# Side-chain swaps in a minibinder against a universal stress protein

The target was a universal stress protein from Burkholderiales.

Target sequence: MFRHILVPLDGSATAERGLQQAIRLATAHPSSILLLHVIDDFPTMREFASYELLAQEQEARANVPAAMLAAAVQQAAQAGVTAASRVAFAVLDLPDTIVDIASKEHCELIVLGTHGRRGLARAVIGSVAEGVARRSPVPVMLVPPAAGTVAETATAGRPPAHRSIA

Starting binder: MTPKEMVLLYGASVLEQFEEEPTPEEREEIERALREAEERGDPETLEEAFRLFSEMEERLKRRRRQ

Predicted starting complex, target first:
Amino acid sequence: MFRHILVPLDGSATAERGLQQAIRLATAHPSSILLLHVIDDFPTMREFASYELLAQEQEARANVPAAMLAAAVQQAAQAGVTAASRVAFAVLDLPDTIVDIASKEHCELIVLGTHGRRGLARAVIGSVAEGVARRSPVPVMLVPPAAGTVAETATAGRPPAHRSIA
Amino acid sequence: MTPKEMVLLYGASVLEQFEEEPTPEEREEIERALREAEERGDPETLEEAFRLFSEMEERLKRRRRQ
């Protein structure tokens, strides 16, 4: 079975379902889990200078990726599953970054939801999930949303790029 | 995420995700900028490091496509 499982997380319900499926696998066939959050909306040089100024004028914002990852590590621990977490920038594109980290961390399986934070209607697989499945040198388990959870379409509810920079 | 944390994560990500593309000299340049950013943490040092990592990323992406 798979000894080291990569689980990309982005805070979506579908990613959480991926985590729960990975935990079930790891309890049935002892495995460790690597929880990964990839930041794909980092600034240009001009935007970085503005970011520094805003950070000095405002208190540091809560580190949401760290809190999300800590909660996920605790969920795995509650099931008796060894888990670690990390954060990375998408220096490559998002699917390539996930695949590269899986390879470098010697993961044998990637478990991710079919829809990310920009989830689409249930008939469509998100571009990250499709890209990872196409490019991965290891098996990929795609976990769909629960029945009845796809109430919106990502394109209809997502006009230009507000969330891609967050 | 603080500006310092962002710069350090960016440089580490460049080093990790471009394994074969950097020359040894380029890798050392990235590593040195990371050490300076971690040690000093002042805005000028962070901006200089960010600029280096951005330029490296663009250069290494072109090299990877070849």
């Amino acid at each position: 079975m798979f000894r080291h499982i990569l689980v990309p997380l982005d805070g979506s319900a579908t990613a959480e379902r991926g985590l729960q499926q990975a935990i079930r696998l790891a309890t049935a066939h002892p495995s460790s889990i690597l929880l990964l959050h990839v930041i794909d909306d980092f600034p240009t040089m001009r935007e970085f200078a503005s970011y520094e100024l805003l950070a000095q004028e405002q208190e540091a914002r809560a580190n949401v990726p760290a809190a999300m990852l800590a909660a996920a590590v605790q969920q795995a621990a509650q099931a008796g599953v060894t888990a670690a977490s990390r954060v990375a920038f998408a220096v490559l594109d998002l699917p390539d970054t996930i695949v590269d980290i899986a390879s470098k961390e010697h993961c044998e399986l990637i478990v991710l939801g079919t829809h990310g934070r920009r989830g689409l209607a249930r008939a469509v697989i998100g571009s990250v999930a499709e890209g990872v499945a196409r490019r991965s040198p290891v098996p990929v388990m795609l976990v769909p949303p629960a029945a009845g959870t796809v109430a919106e379409t990502a394109t209809a509810g997502r006009p230009p790029a507000h969330r891609s920079i967050a | 995420m603080t500006p310092k944390e962002m710069v350090l994560l960016y440089g580490a990500s460049v080093l990790e995700q471009f394994e074969e593309e950097p020359t040894p000299e380029e890798r050392e340049e990235i590593e040195r900028a990371l050490r300076e950013a971690e040690e000093r943490g002042d805005p000028e040092t962070l901006e200089e490091a960010f600029r280096l990592f951005s330029e490296m990323e663009e250069r290494l992406k072109r090299r990877r496509r070849q």

All structures and outcomes here were computed predictions, and none was confirmed by experiment.

## Step 1: p.Phe50Tyr and p.Glu57Gln

In binder helix 3, Phe50 lay against target Pro43, Thr44, Met45 and Phe48, and Glu57 against target Val91. Placed in the starting design, the swaps shifted predicted binding favorably, and the variant became the baseline.

Tyr50 and Gln57 hydrogen-bonded to the target backbone at Pro43 and Val91, respectively. Both added donors the old side chains lacked, so either could have helped.

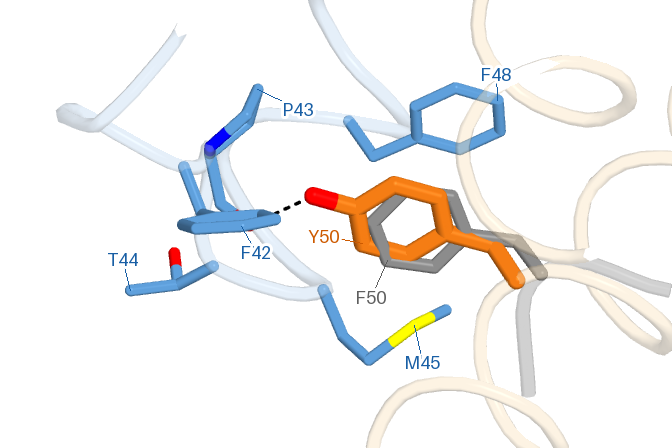
The p.Phe50Tyr swap, old side chain gray and new orange, with target Phe42, Pro43, Thr44, Met45 and Phe48 in blue. In every panel, a dashed line is a polar contact in that particular model; the description keeps to bonds found in a majority of the models.

## Step 2: p.Glu16His

Glu16, in binder helix 1, formed a salt bridge with target Arg86 and met target Lys104 through packing and a backbone hydrogen bond. The takeaway was that predicted binding deteriorated sharply.

The variant could not be placed reliably on the target. Histidine probably could not replace a negative charge between two basic residues.

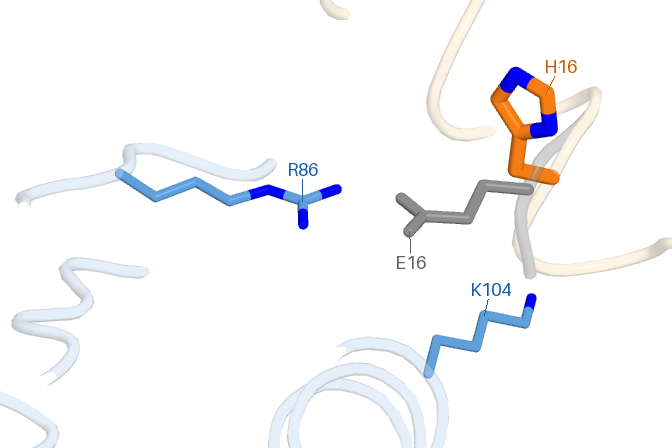
The p.Glu16His swap with target Arg86 and Lys104.

## Step 3: p.Met1Gln

The binder's N-terminal Met1 made a backbone hydrogen bond with target Tyr51. Against the baseline, the swap lowered predicted affinity.

Gln1 rested on target Ala62, while binder Pro3 lost target Tyr51 and Glu52, and binder Met6 lost target Phe48. The cost may have come from how the terminus resettled.

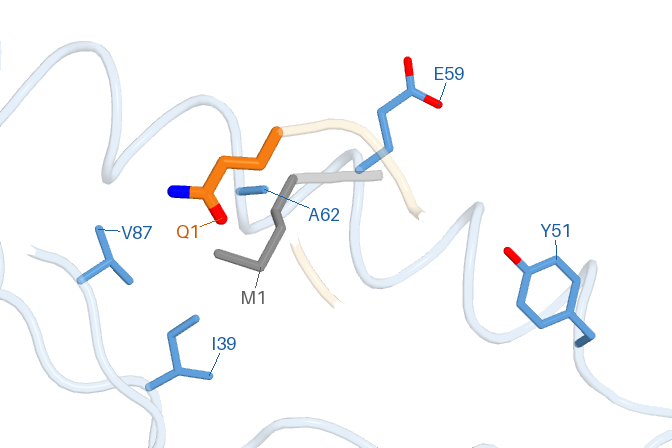
The p.Met1Gln swap with target Ile39, Tyr51 and Ala62.

## Step 4: p.Leu46Lys

Leu46, in binder helix 3, packed against target Phe48. With lysine there, computed affinity fell far below the baseline.

No dependable binding arrangement emerged. A charged amine was probably a poor replacement for hydrocarbon against the aromatic ring.

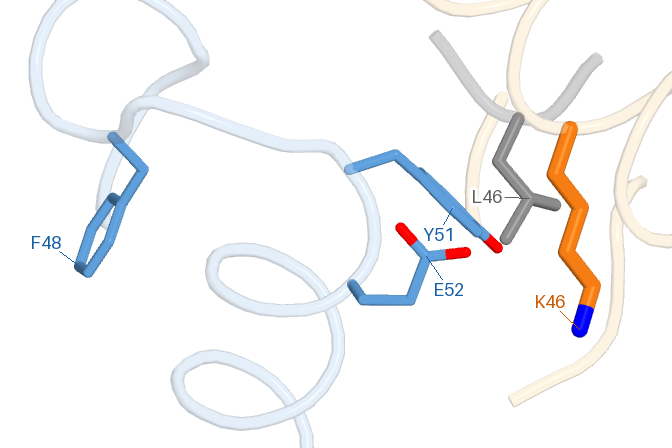
The p.Leu46Lys swap with target Phe48, Tyr51 and Glu52.

## Step 5: p.Ser13Glu

Ser13, in binder helix 1, touched target Phe89 and hydrogen-bonded to its backbone. Relative to the baseline, the swap weakened the modelled association.

Glu13 gained a salt bridge with target Arg86 and lay against Ala88 and Phe89, but lost the hydrogen bond. A carboxylate may have been awkward so close to the target strand, even with a charged partner.

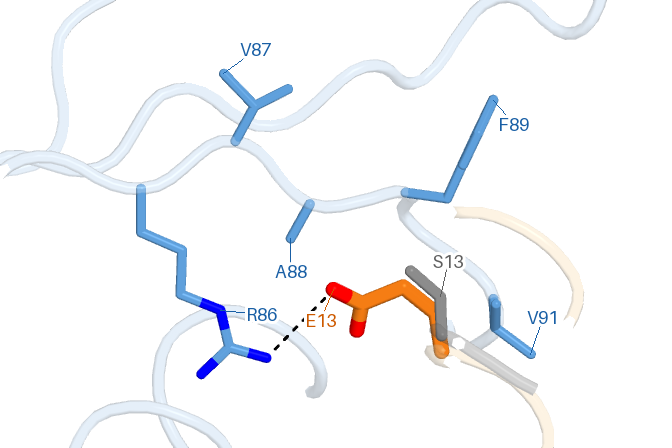
The p.Ser13Glu swap with target Arg86, Ala88 and Phe89.

## Step 6: p.Ser13Leu and p.Arg51Gln

Binder Ser13 bonded to the target's Phe89 backbone, and Arg51 in helix 3 touched target Met45. Placed in the baseline, the pair left predicted binding about where it was and was not kept.

The binder shifted, with Leu13 against target Phe42, Phe89 and Val91, and Gln51 still on Met45. Hydrophobic packing may have offset the lost hydrogen bond, though neither swap was tested alone.

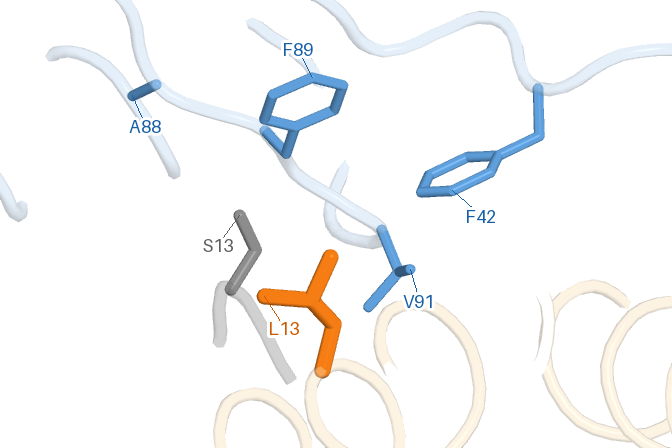
The p.Ser13Leu swap with target Phe42, Ala88, Phe89 and Val91.

## Step 7: p.Thr2Tyr

Thr2, in the binder's N-terminal loop, only grazed target Tyr51. The upshot was that predicted binding deteriorated.

Tyr2 merely brushed target Glu59, and binder Met1, Pro3 and Met6 lost contacts. The ring apparently disturbed its neighbors while adding little.

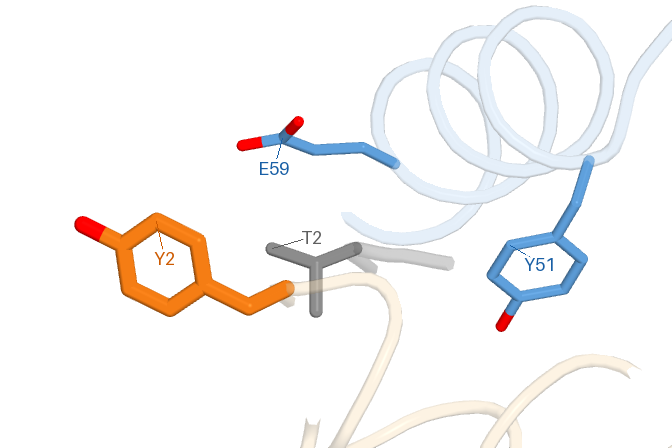
The p.Thr2Tyr swap with target Tyr51 and Glu59.

## Step 8: p.Pro43Lys

The binder's own Pro43, in helix 3, made only glancing contact with target Glu52. Compared with the baseline, lysine greatly lowered expected affinity.

The binder's placement became uncertain. So light a contact did not explain this, although proline's rigidity may have mattered to the local shape.

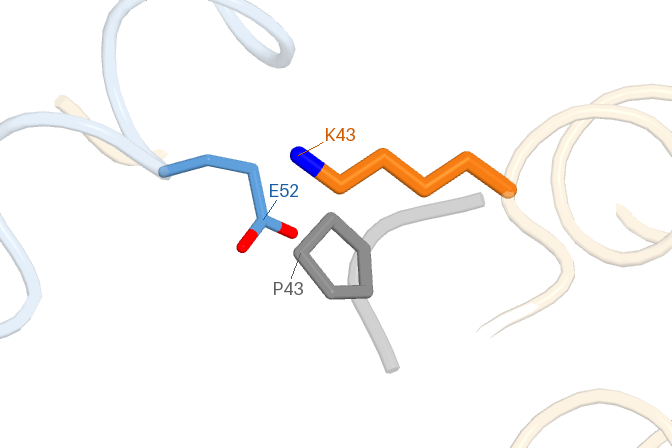
The p.Pro43Lys variant overlaid on the earlier design's pose, with target Glu52.

## Step 9: p.Met1Asp

Binder Met1 shared a backbone hydrogen bond with target Tyr51. With aspartate there, predicted affinity roughly matched the baseline, which stayed unchanged.

Asp1 had no lasting target contact, while binder Pro43 and Leu46 picked up target Tyr51. The terminal hydrogen bond thus seemed dispensable, and its loss alone could not explain step 3.

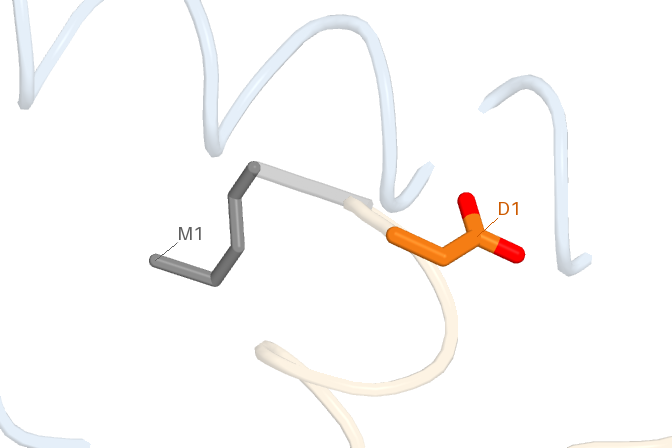
The p.Met1Asp swap, with the old binder overlaid on the new pose and no target residue close enough to show.

## Step 10: p.Glu16Pro and p.Glu47Ile

Binder Glu16 engaged target Arg86 and Lys104, while Glu47 in helix 3 lay against target Met45 and Phe48. Relative to the baseline, the pair greatly weakened the predicted association.

No convincing complex was found. Proline removed the charge at position 16, as histidine had, and may have distorted helix 1, but the contribution of Ile47 could not be separated.

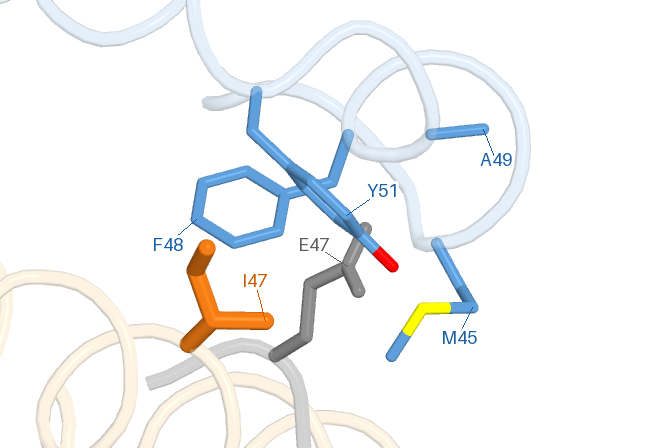
The p.Glu47Ile swap with target Met45, Phe48, Ala49 and Tyr51.

## Step 11: p.Gln17Ala

Gln17, in binder helix 1, hydrogen-bonded to target Thr97 and the backbone of Phe89 and Val91, and touched Leu92. Placed in the baseline, alanine shifted predicted binding unfavorably.

Ala17 reached only target Val91. Losing the amide's hydrogen bonds was the likely cost.

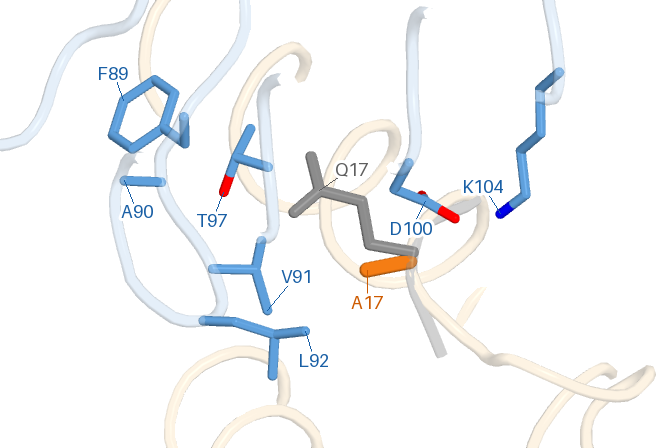
The p.Gln17Ala swap with target Phe89, Val91, Leu92 and Thr97.

## Step 12: p.Gln17Phe

This swap put a ring where binder Gln17 had bonded to target Phe89, Val91 and Thr97. The takeaway was poorer predicted binding.

Phe17 packed broadly against target Val91, Leu92, Thr97, Asp100 and Ile101. Together with step 11, this suggested that the site needed hydrogen bonds that bulk could not replace.

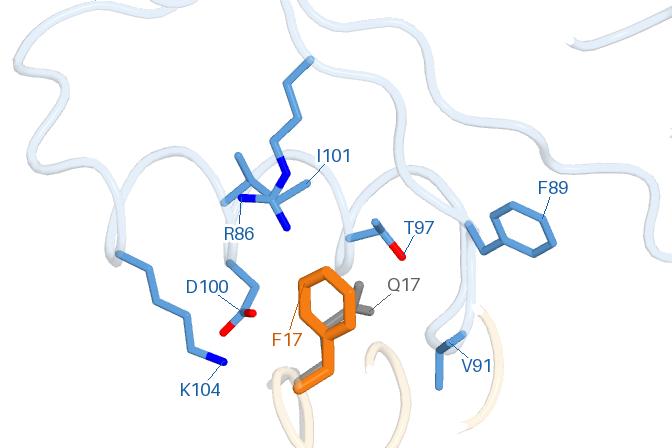
The p.Gln17Phe swap with target Val91, Thr97, Asp100 and Ile101.

## Step 13: p.Glu47Arg

Binder Glu47 rested against target Met45 and Phe48. Against the baseline, arginine raised predicted affinity greatly, and the swap was carried forward.

Arg47 stayed on target Met45 and formed a salt bridge with target Glu52. Reversing the charge near this acidic residue probably helped, while the long side chain preserved some packing.

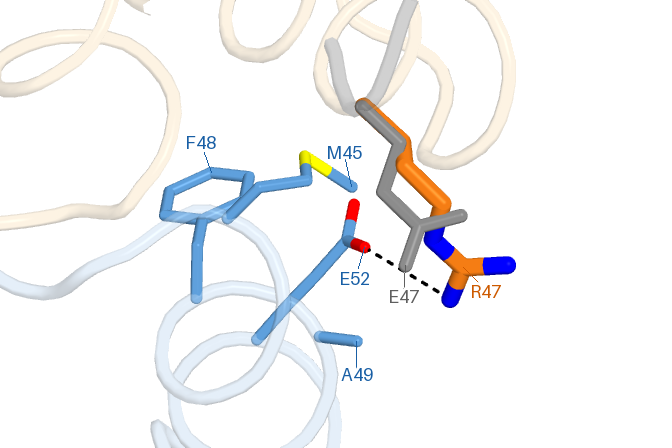
The p.Glu47Arg swap with target Met45, Phe48, Ala49 and Glu52.

## Step 14: p.Met1Trp

In the new baseline, binder Met1 retained its backbone hydrogen bond with target Tyr51. With tryptophan there, computed affinity decreased steeply.

Trp1 kept that bond, added another to target Asn63 and lay against target Ile39 and Val87, while binder Tyr50 lost its packing on target Pro43. The contacts did not readily explain so large a drop.

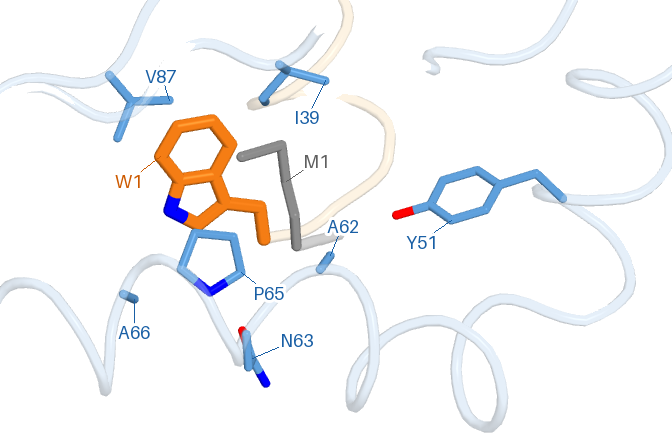
The p.Met1Trp swap with target Ile39, Tyr51, Asn63 and Val87.

## Step 15: p.Tyr10Met

Tyr10, in binder helix 1, sat among target Phe42, Phe89 and Val91. Relative to the baseline, the swap scarcely altered the modelled association and was not kept.

Met10 touched target Phe42, Pro43 and Phe89. A flexible hydrophobic side chain apparently covered this patch about as well as a ring.

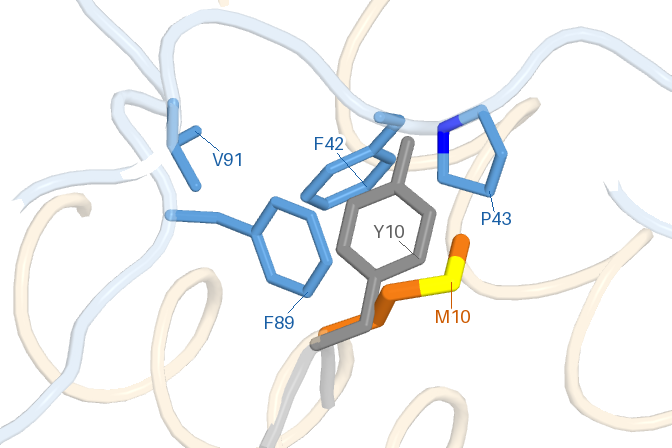
The p.Tyr10Met swap with target Phe42, Pro43, Phe89 and Val91.

## Step 16: p.Arg47Pro and p.Arg51Lys

Both binder arginines touched target Met45, and Arg47 also paired with target Glu52. The upshot was a large deterioration in predicted binding.

Lys51 stayed on Met45, but Pro47 lay against target Ser50 and Tyr51, and binder Pro3 and Val7 left target Phe48. Losing the charge and putting proline in a helix were plausible causes, though neither swap was isolated.

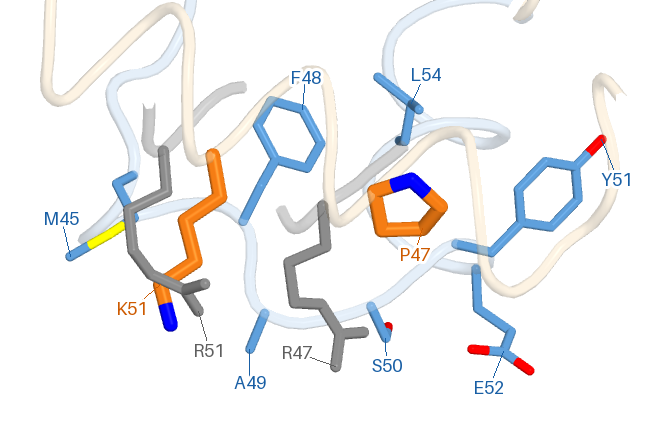
The p.Arg47Pro and p.Arg51Lys swaps with target Met45, Phe48, Ser50, Tyr51 and Glu52.

## Step 17: p.Pro22Ile

Pro22, in a binder loop, had no persistent target contact. The takeaway was that predicted binding improved, and the swap was kept.

Ile22 also stayed off the target, but binder Arg64 gained a salt bridge with target Asp96. The effect was presumably indirect, perhaps through a freer loop letting the helices adjust.

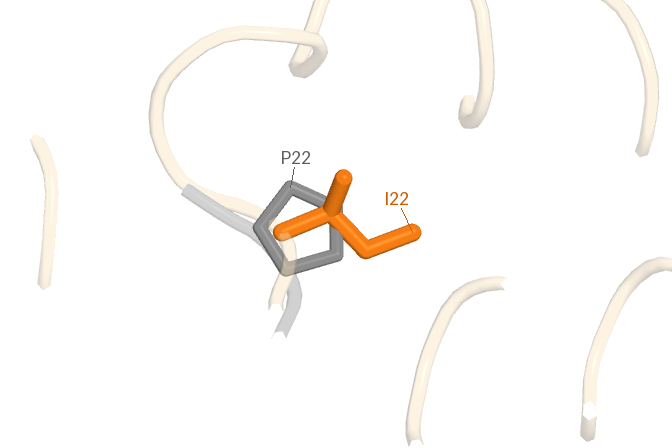
The p.Pro22Ile swap, with no target residue near enough to show.

## What the predictions favored

The best design combined p.Pro22Ile, p.Glu47Arg, p.Phe50Tyr and p.Glu57Gln. Its interface was confidently modelled, and its predicted binding was far better than the starting binder's.

Final binder: MTPKEMVLLYGASVLEQFEEEITPEEREEIERALREAEERGDPETLREAYRLFSEMQERLKRRRRQ

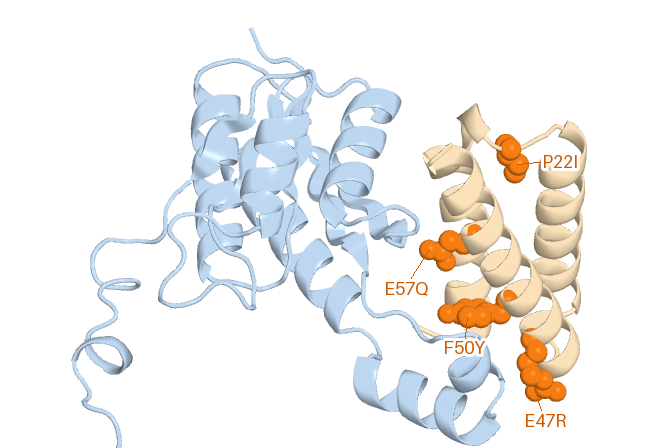
The final complex, target pale blue and binder pale orange, with side chains changed from the start as orange spheres.

In binder helix 1, the predictions favored an acid at position 16 beside target Arg86 and Lys104, and an amide at 17 bonding to the target backbone around Phe89 and Val91. Position 10 accepted tyrosine or methionine against the neighboring hydrophobic patch.

In helix 3, they favored hydrophobic Leu46 on target Phe48, proline at 43 and arginine at 47. Arg47 lay against target Phe48 and Ala49 in the final model without its Glu52 salt bridge, so that bridge remained a tentative explanation. Tyr50 and Gln57, both bonding to target backbone, were favored as a pair, and Ile22 helped from outside the interface.

The predictions disfavored lysine at binder positions 43 and 46, glutamate at 13, replacing Glu16 or Gln17, and large aromatics at the N-terminus. Both variants with a new helical proline also fared badly, though each carried a second swap. Extra contacts alone did not ensure better predicted binding.